Protein UXT posed a problem of mixed chemistry: its site, largely helical, set leucines, valines and aromatic rings beside lysines, arginines and glutamates. A partner had to cover the oily groups without stranding a charge away from water. All the structures and binding effects here were computed rather than measured, and they may be mistaken.

The target sequence was: MATPPKRRAVEATGEKVLRYEAFISDVLQRDLRKVLDHRDKVYEQLATYLQLKNVIERLQEANHSELYMQVDLGCNFFVDTVVSDTSRIYVALGYGFFLELTLAEALKFIDRKSSLLTELSNSLTKDSMNIKAHIHMLLEGLRELQGLQNFPEPAHH

The starting design, a 92-residue helical minibinder, was: SGADAAVRERFREFQALARRLEDKAEEMGSEEALIFLRIAMFLLGGAFNKAMNAPPGQKEEMISIFNELADILSKVINDILEELDEAADANN

In silico complex, binder last:
């Protein structure tokens, strides 16, 4: 014949503290670190795209003040043979208009990517705030439970 | 010249990196990566030609622009490669 347990309230409080501590350290702080690390990578990517935009703008300025770049109409940049044999054929032909269109296309691509990355960074910031709020709430709960452990009431009966 | 040789070597290094991105982008079906690669190769190819053909008074400046552009584009390519690698891992 089984006897009913008589000490459940004290053991349940101690178990609850351990569960909260494990969840905070093993789940929430890890998740927060992942979100913040991801946002840091997004910030680095945004900085890189800004640097690229600046170099492209300087290239546009140099192109306006100098002879246009030599353009070989065989424009396959993925072959090993682009180097010395074909580079001798290049002649300034006044293709600055075509180059400006390509540079404008590149800037448009960069602006689009930068906008998407900014939206992602804002979303990650919001995620980090939600995780921090959850951690704060559980830490306040832990304080309350640990306060009860510091002033234990004797079980009667 | 020695400066020209250095610019050619940096361009070859970039071409090797670009081939890695091309292979990975085709494997993953990433049209966006291939579009960026096309733009990157056109930009650096143009900067390469400017650096190789610049008059002596402008040579150092054009080489500086080429090297800066190569470094930045390489950084973006490596970021894209990382993203494609992470996507492949998530699918496994």
């Amino acid at each position: 014949m089984a006897t009913p347990p008589k000490r459940r309230a004290v053991e349940a409080t101690g178990e609850k503290v351990l569960r909260y501590e494990a969840f905070i350290s093993d789940v929430l702080q890890r998740d927060l670190r992942k979100v913040l690390d991801h946002r840091d990578k997004v910030y680095e990517q945004l900085a890189t795209y800004l640097q690229l935009k600046n170099v492209i703008e300087r290239l546009q300025e140099a192109n306006h003040s100098e002879l246009y770049m030599q353009v070989d109409l065989g424009c396959n940049f993925f072959v090993d043979t682009v180097v010395s044999d074909t580079s001798r054929i290049y002649v300034a032909l006044g293709y600055g208009f075509f180059l400006e269109l390509t540079l404008a296309e590149a800037l448009k691509f960069i602006d689009r990517k930068s906008s998407l990355l900014t939206e992602l960074s804002n979303s990650l910031t919001k995620d980090s705030m939600n995780i921090k709020a959850h951690i704060h709430m559980l830490l306040e709960g832990l304080r309350e439970l640990q306060g009860l452990q510091n002033f234990p009431e004797p079980a009667h009966h | 010249s020695g400066a020209d040789a250095a610019v050619r070597e940096r361009f070859r290094e970039f071409q090797a990196l670009a081939r890695r991105l091309e292979d990975k982008a085709e494997e993953m079906g990433s049209e966006e990566a291939l579009i960026f690669l096309r733009i990157a190769m056109f930009l650096l190819g143009g900067a390469f030609n400017k650096a190789m053909n610049a008059p002596p008074g402008q040579k150092e400046e054009m080489i500086s622009i080429f090297n800066e552009l190569a470094d930045i584009l390489s950084k973006v390519i490596n970021d894209i490669l990382e993203e494609l690698d992470e996507a492949a891992d998530a699918n496994n």

The first mutant carried I80F, in binder helix 3, where the isoleucine had no lasting contact with the target. Set against the start, it was a stronger predicted binder and was kept. The binder shifted, and the ring only grazed target Y49 and F109, too lightly to explain the gain with confidence.

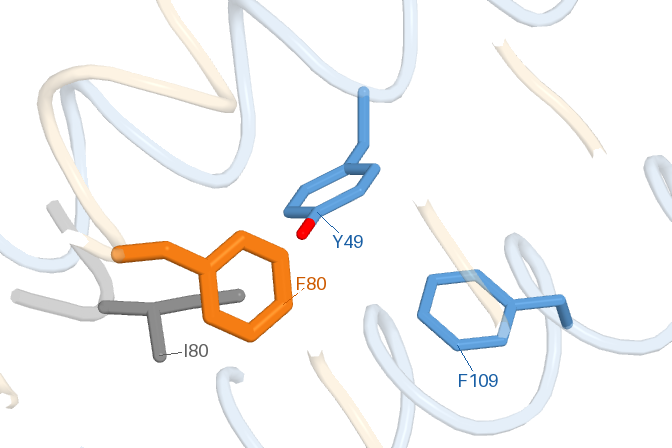
I80F beside target Y49 and F109, with the old side chain gray, the new one orange and target residues blue. Dashes in these pictures mark polar contacts in a single prediction; the text counts only contacts that most of the models share.

Next came A18I and E22W in helix 1, where the alanine made no regular contact and the glutamate rested against target V82. The prediction: no change in binding. In a shifted pose, neither new side chain engaged the target, so their hydrophobic surface apparently went unused. Ties like this were not carried forward.

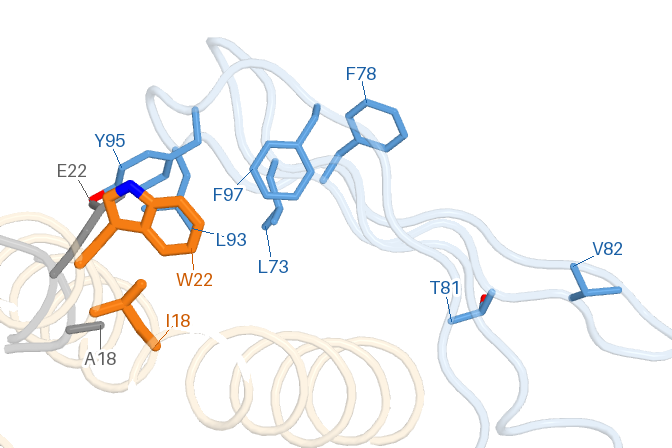
E22W and A18I, with target residues including F78, T81 and V82.

K50M, in helix 2, and V76I, in helix 3, replaced residues lying against target N63 and Y49, respectively. This mutant's computed affinity increased, and it became the best design so far. As the pose adjusted, M50 met target L59, while I76 covered T48 as well as Y49. Both plausibly improved the nonpolar fit, though neither was tested alone.

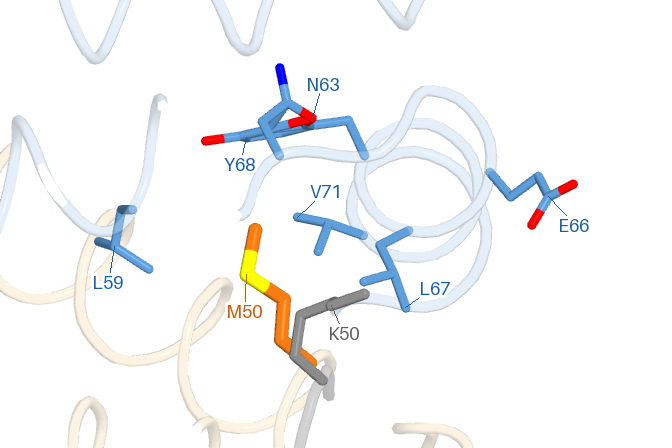
K50M, with target residues including L59, N63 and Y68.

F11I, N53Q and L69Y altered each helix in turn. Binder F11 had brushed target F77, N53 had no steady partner, and L69 had leaned on target V55. Once these were introduced, predicted binding weakened. I11 reached target F77, Q53 target L73, and Y69 target V55 and L59, but the binder moved, parting its M62 from target A62 and its I72 from V55. The bulkier tyrosine may have displaced its neighbours.

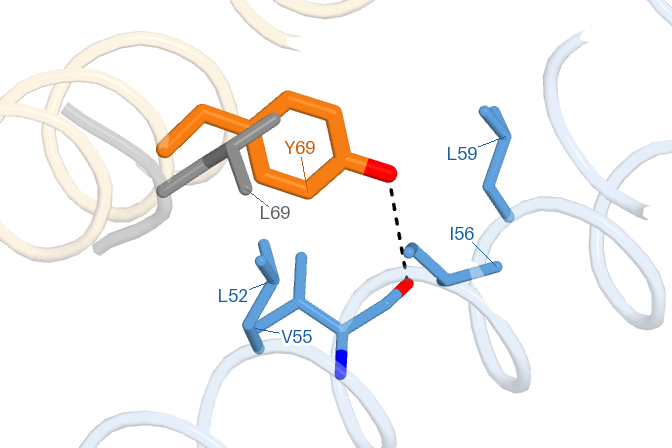
L69Y among target L52, V55, I56 and L59.

E22M and E26L in helix 1 came with E32K in helix 2. Binder E22 had touched target T81 and V82, hydrogen-bonding to the latter's backbone, and E26 had been unengaged. E32 had lain against target F109 and formed a salt bridge with K113. Compared with the best design so far, this was a weaker binder in the model. In the altered pose, M22 and K32 held nothing and L26 skimmed target T86 and S87. Losing the hydrogen bond and reversing a charge probably outweighed a new bridge from binder K75 to target E44.

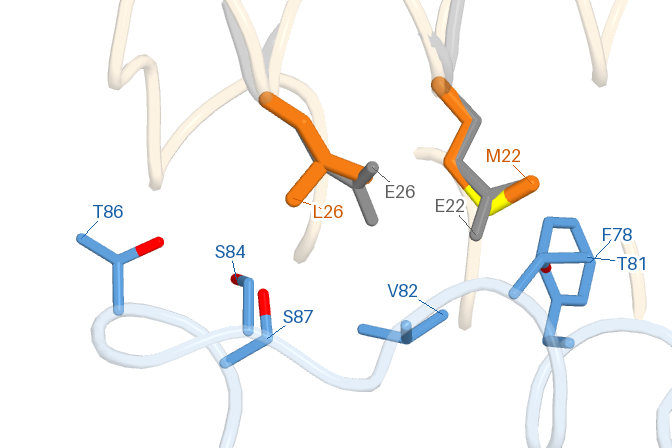
E22M and E26L near target T81, V82, T86 and S87, with the old binder laid onto the new pose.

Another mutant combined E32L, at that same salt bridge, with N53E, at an unengaged position, and K75P, where the helix 3 lysine had touched target T48. The computed result: a worse binder. L32 kept target F109 but could not pair with K113, and E53 and P75 found no partners. The pose moved, bringing binder F80 onto F109 but costing contacts at E22, M50 and M62. Proline, which lacks a backbone amide hydrogen, may also have distorted the helix.

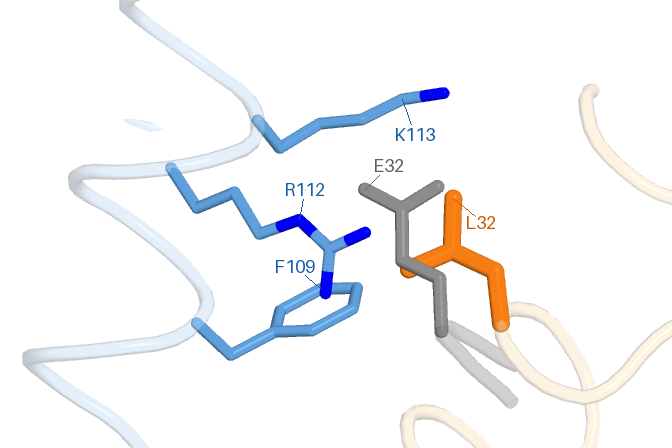
E32L beside target F109, R112 and K113.

In helix 3, L69M and D79R replaced the leucine on target V55 and an aspartate paired with target K41. Predicted affinity was maintained. Methionine still covered V55. The arginine put like charge near K41, which also lost its bridge to binder E82, but a hydrogen bond to target Q45 perhaps compensated.

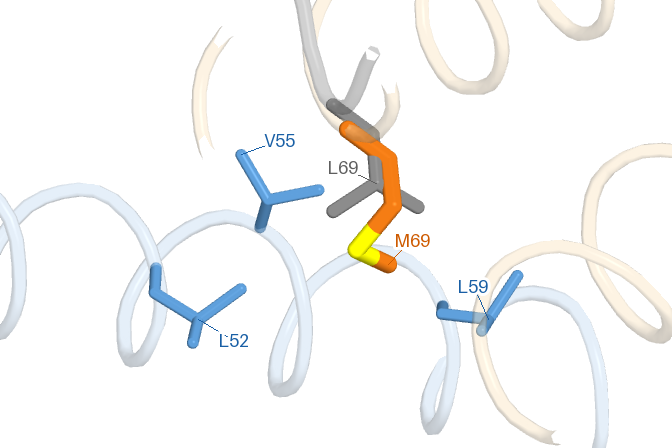
L69M with target L52, V55 and L59.

E82D shortened that helix 3 glutamate bridging to target K41. With it in place, the modelled binder became neither tighter nor weaker. The pose shifted and the aspartate made no lasting contact, suggesting that the bridge was worth little, as is common for ion pairs exposed to water.

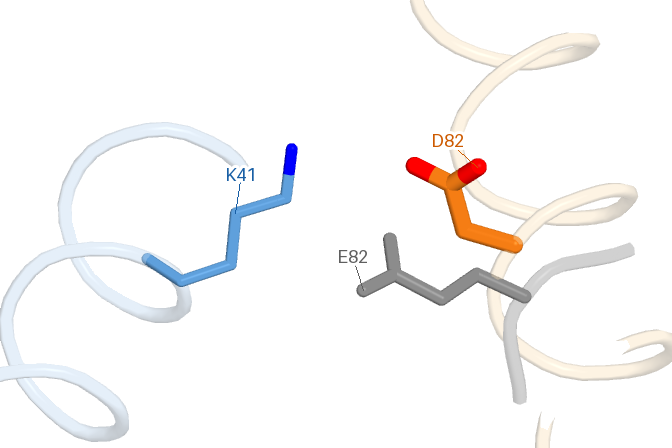
E82D and target K41.

Q15S, in helix 1, replaced a glutamine that grazed target F77 and F78, while F36N, in helix 2, replaced a ring resting on target F109. Against the best design so far, this mutant was a weaker predicted binder. S15 lost touch, and although N36 still met F109, the binder moved and its E22, E32 and E68 lost packing contacts. A small polar amide was probably a poor stand-in for an aromatic ring, though the serine may have contributed.

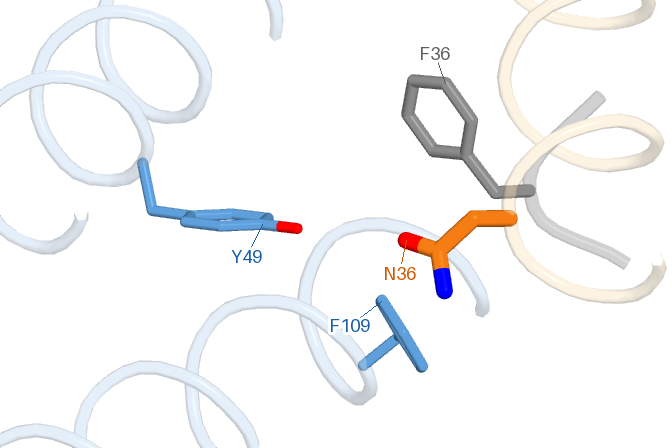
F36N beside target Y49 and F109.

M41L changed a helix 2 methionine that lay against target V82. The prediction: binding unchanged. The leucine stayed clear of the target in a shifted pose, so that contact seemed dispensable.

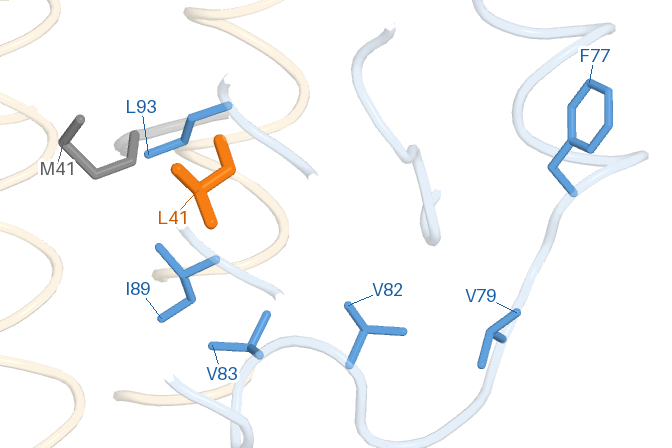
M41L, with target residues including F77, V82 and V83.

G45F put a ring on helix 2 where glycine had just brushed target C75. The mutant's computed affinity held steady. Phenylalanine settled against target F78 and Y95, but the binder repositioned, and the added packing brought no evident benefit.

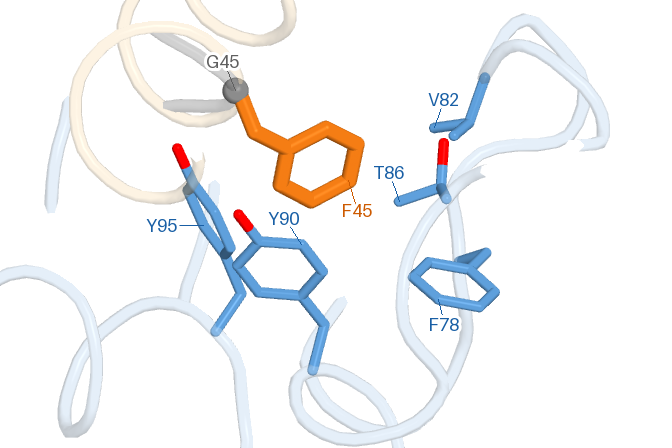
G45F near target F78 and Y95, with the old binder superimposed on the new pose.

E22I and E26K returned to helix 1, replacing the glutamate on target T81 and V82 and its unengaged neighbour. Once they were introduced, expected binding was neither tighter nor weaker. I22 found target F77 and F78, K26 stayed free, and binder R38 and M50 picked up target V82 and A62, respectively. This tolerance hinted that E32K had been the costly part of the earlier triple glutamate mutant.

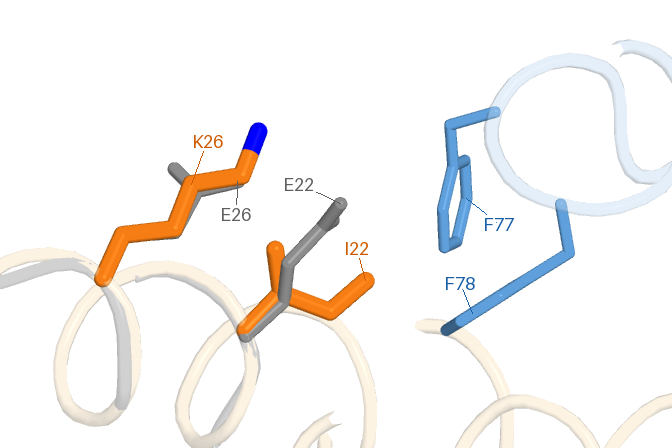
E22I and E26K with target F77 and F78, the old binder overlaid on the new pose.

I35E and F42V in helix 2 were joined by L73Y in helix 3. Binder I35 had contacted target F109, F42 had covered target Y90, L99 and T102, and L73 had met target L52. Set against the best design so far, this mutant was a stronger predicted binder and took its place. E35 kept F109 and added a salt bridge to target R112, V42 sat on target F98 and T102, and Y73 retained L52. Binder A47 and I65 gained contacts, while I39 lost F109 and E82 its bridge. Glutamate plausibly suited a ring flanked by positive charge, but no substitution could be credited alone.

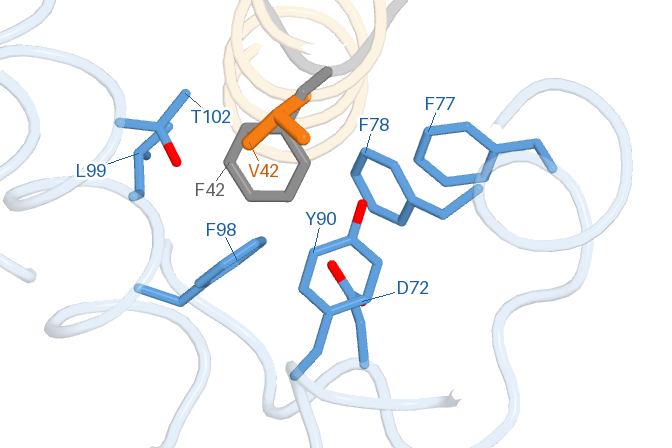
F42V, with target residues including Y90, F98, L99 and T102.

I39K and V42D in helix 2 came with S64Y in helix 3. Binder I39 had nestled against target T102, E105 and A106, V42 against F98 and T102, and S64 had grazed target R58. The computed result: a far worse binder. No reliable pose emerged, so new contacts could not be read. Burying charges in a largely nonpolar patch was the likely penalty, though the tyrosine could not be excluded.

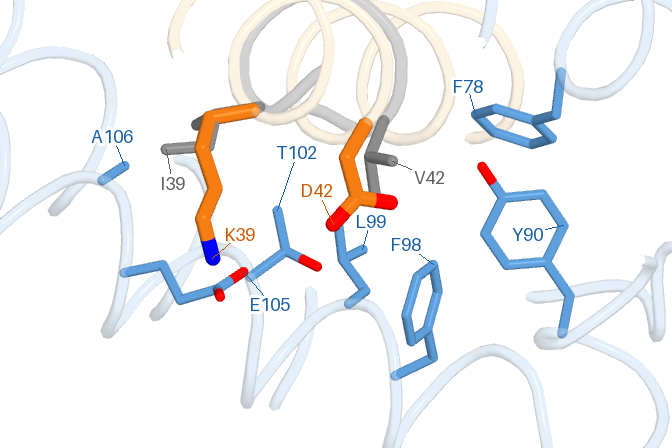
I39K and V42D near target F98, T102, E105 and A106, with the mutant laid onto the earlier design's pose.

V42G alone removed the side chain lying on target F98 and T102. Predicted affinity was maintained. Glycine only skimmed target L99 and T102, and binder M50 left target L59, but binder I39 and L43 gained target F109 and A106, respectively. The neighbours apparently made up for the missing bulk.

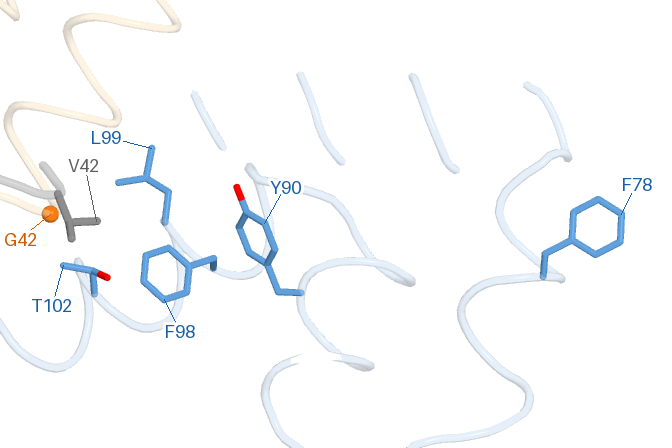
V42G, with target residues including F98, L99 and T102.

F11K and L69Y replaced the helix 1 ring brushing target F77 and the helix 3 leucine on target V55. With both introduced, the binder became far weaker in the prediction. K11 had no steady partner, and Y69 pressed on target L52 and V55. Despite gains at binder M41, N49 and E82, both A47 and I65 lost target L59. Crowding by tyrosine again seemed plausible, but both mutants containing it had also lost F11.

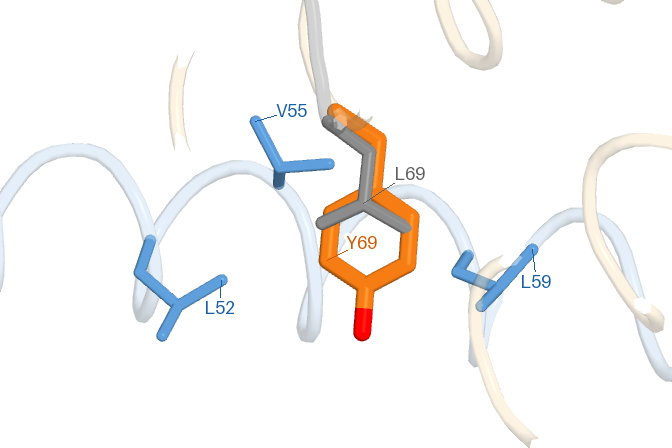
L69Y against target L52, V55 and L59.

G45I placed a branched side chain where the helix 2 glycine now lightly touched target F78 and Y95. Compared with the best design so far, it was an equivalent predicted binder. I45 rested on Y95 and binder R38 and L43 gained contacts, while E32 lost its packing against target K113. As with phenylalanine, filling this space seemed optional.

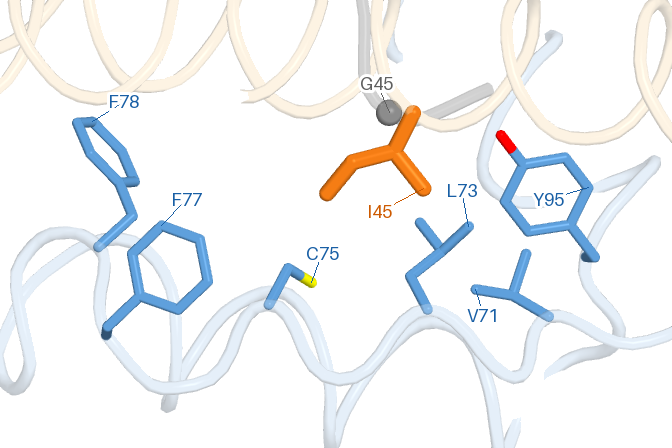
G45I, with target residues including F78 and Y95.

The best design overall carried I35E, F42V, K50M, L73Y, V76I and I80F, and was predicted to bind far better than the start, with a confidently modelled interface.

Its sequence was: SGADAAVRERFREFQALARRLEDKAEEMGSEEALEFLRIAMVLLGGAFNMAMNAPPGQKEEMISIFNELADIYSKIINDFLEELDEAADANN

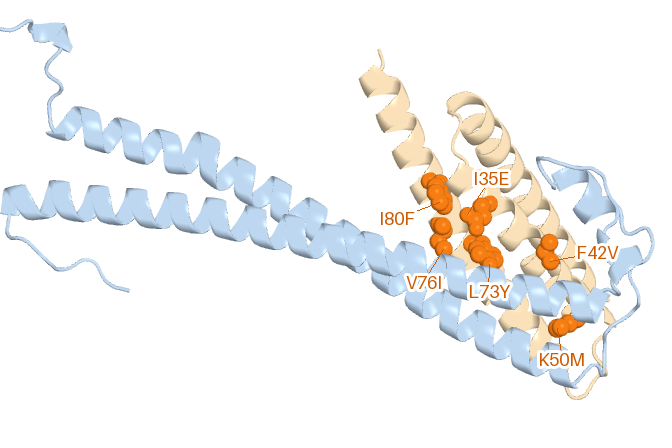
The whole final complex, with the target pale blue, the binder pale orange and side chains that differ from the start as orange spheres.

The predictions favored an interface carried by binder helices 2 and 3. On helix 2, they favored glutamates at 32 and 35, facing target K113 and R112, and an aromatic ring at 36 against target F109. Nonpolar residues at 39 and 43 covered the patch around target T102, position 42 could be small, and methionine at 50 reached target L59 and Y68. On helix 3, they favored leucine or methionine at 69 against target V55, isoleucines at 72 and 76 along the target's T48 to V55 stretch, and phenylalanine at 80, with tyrosine accommodated at 73.

Extra bulk at binder position 45 and the salt bridge from 82 made little predicted difference. The changes to avoid, all inferred from combined substitutions, were charges at 39 and 42, loss of the acid at 32 or the ring at 36, proline within helix 3, and tyrosine at 69 together with loss of the binder's F11.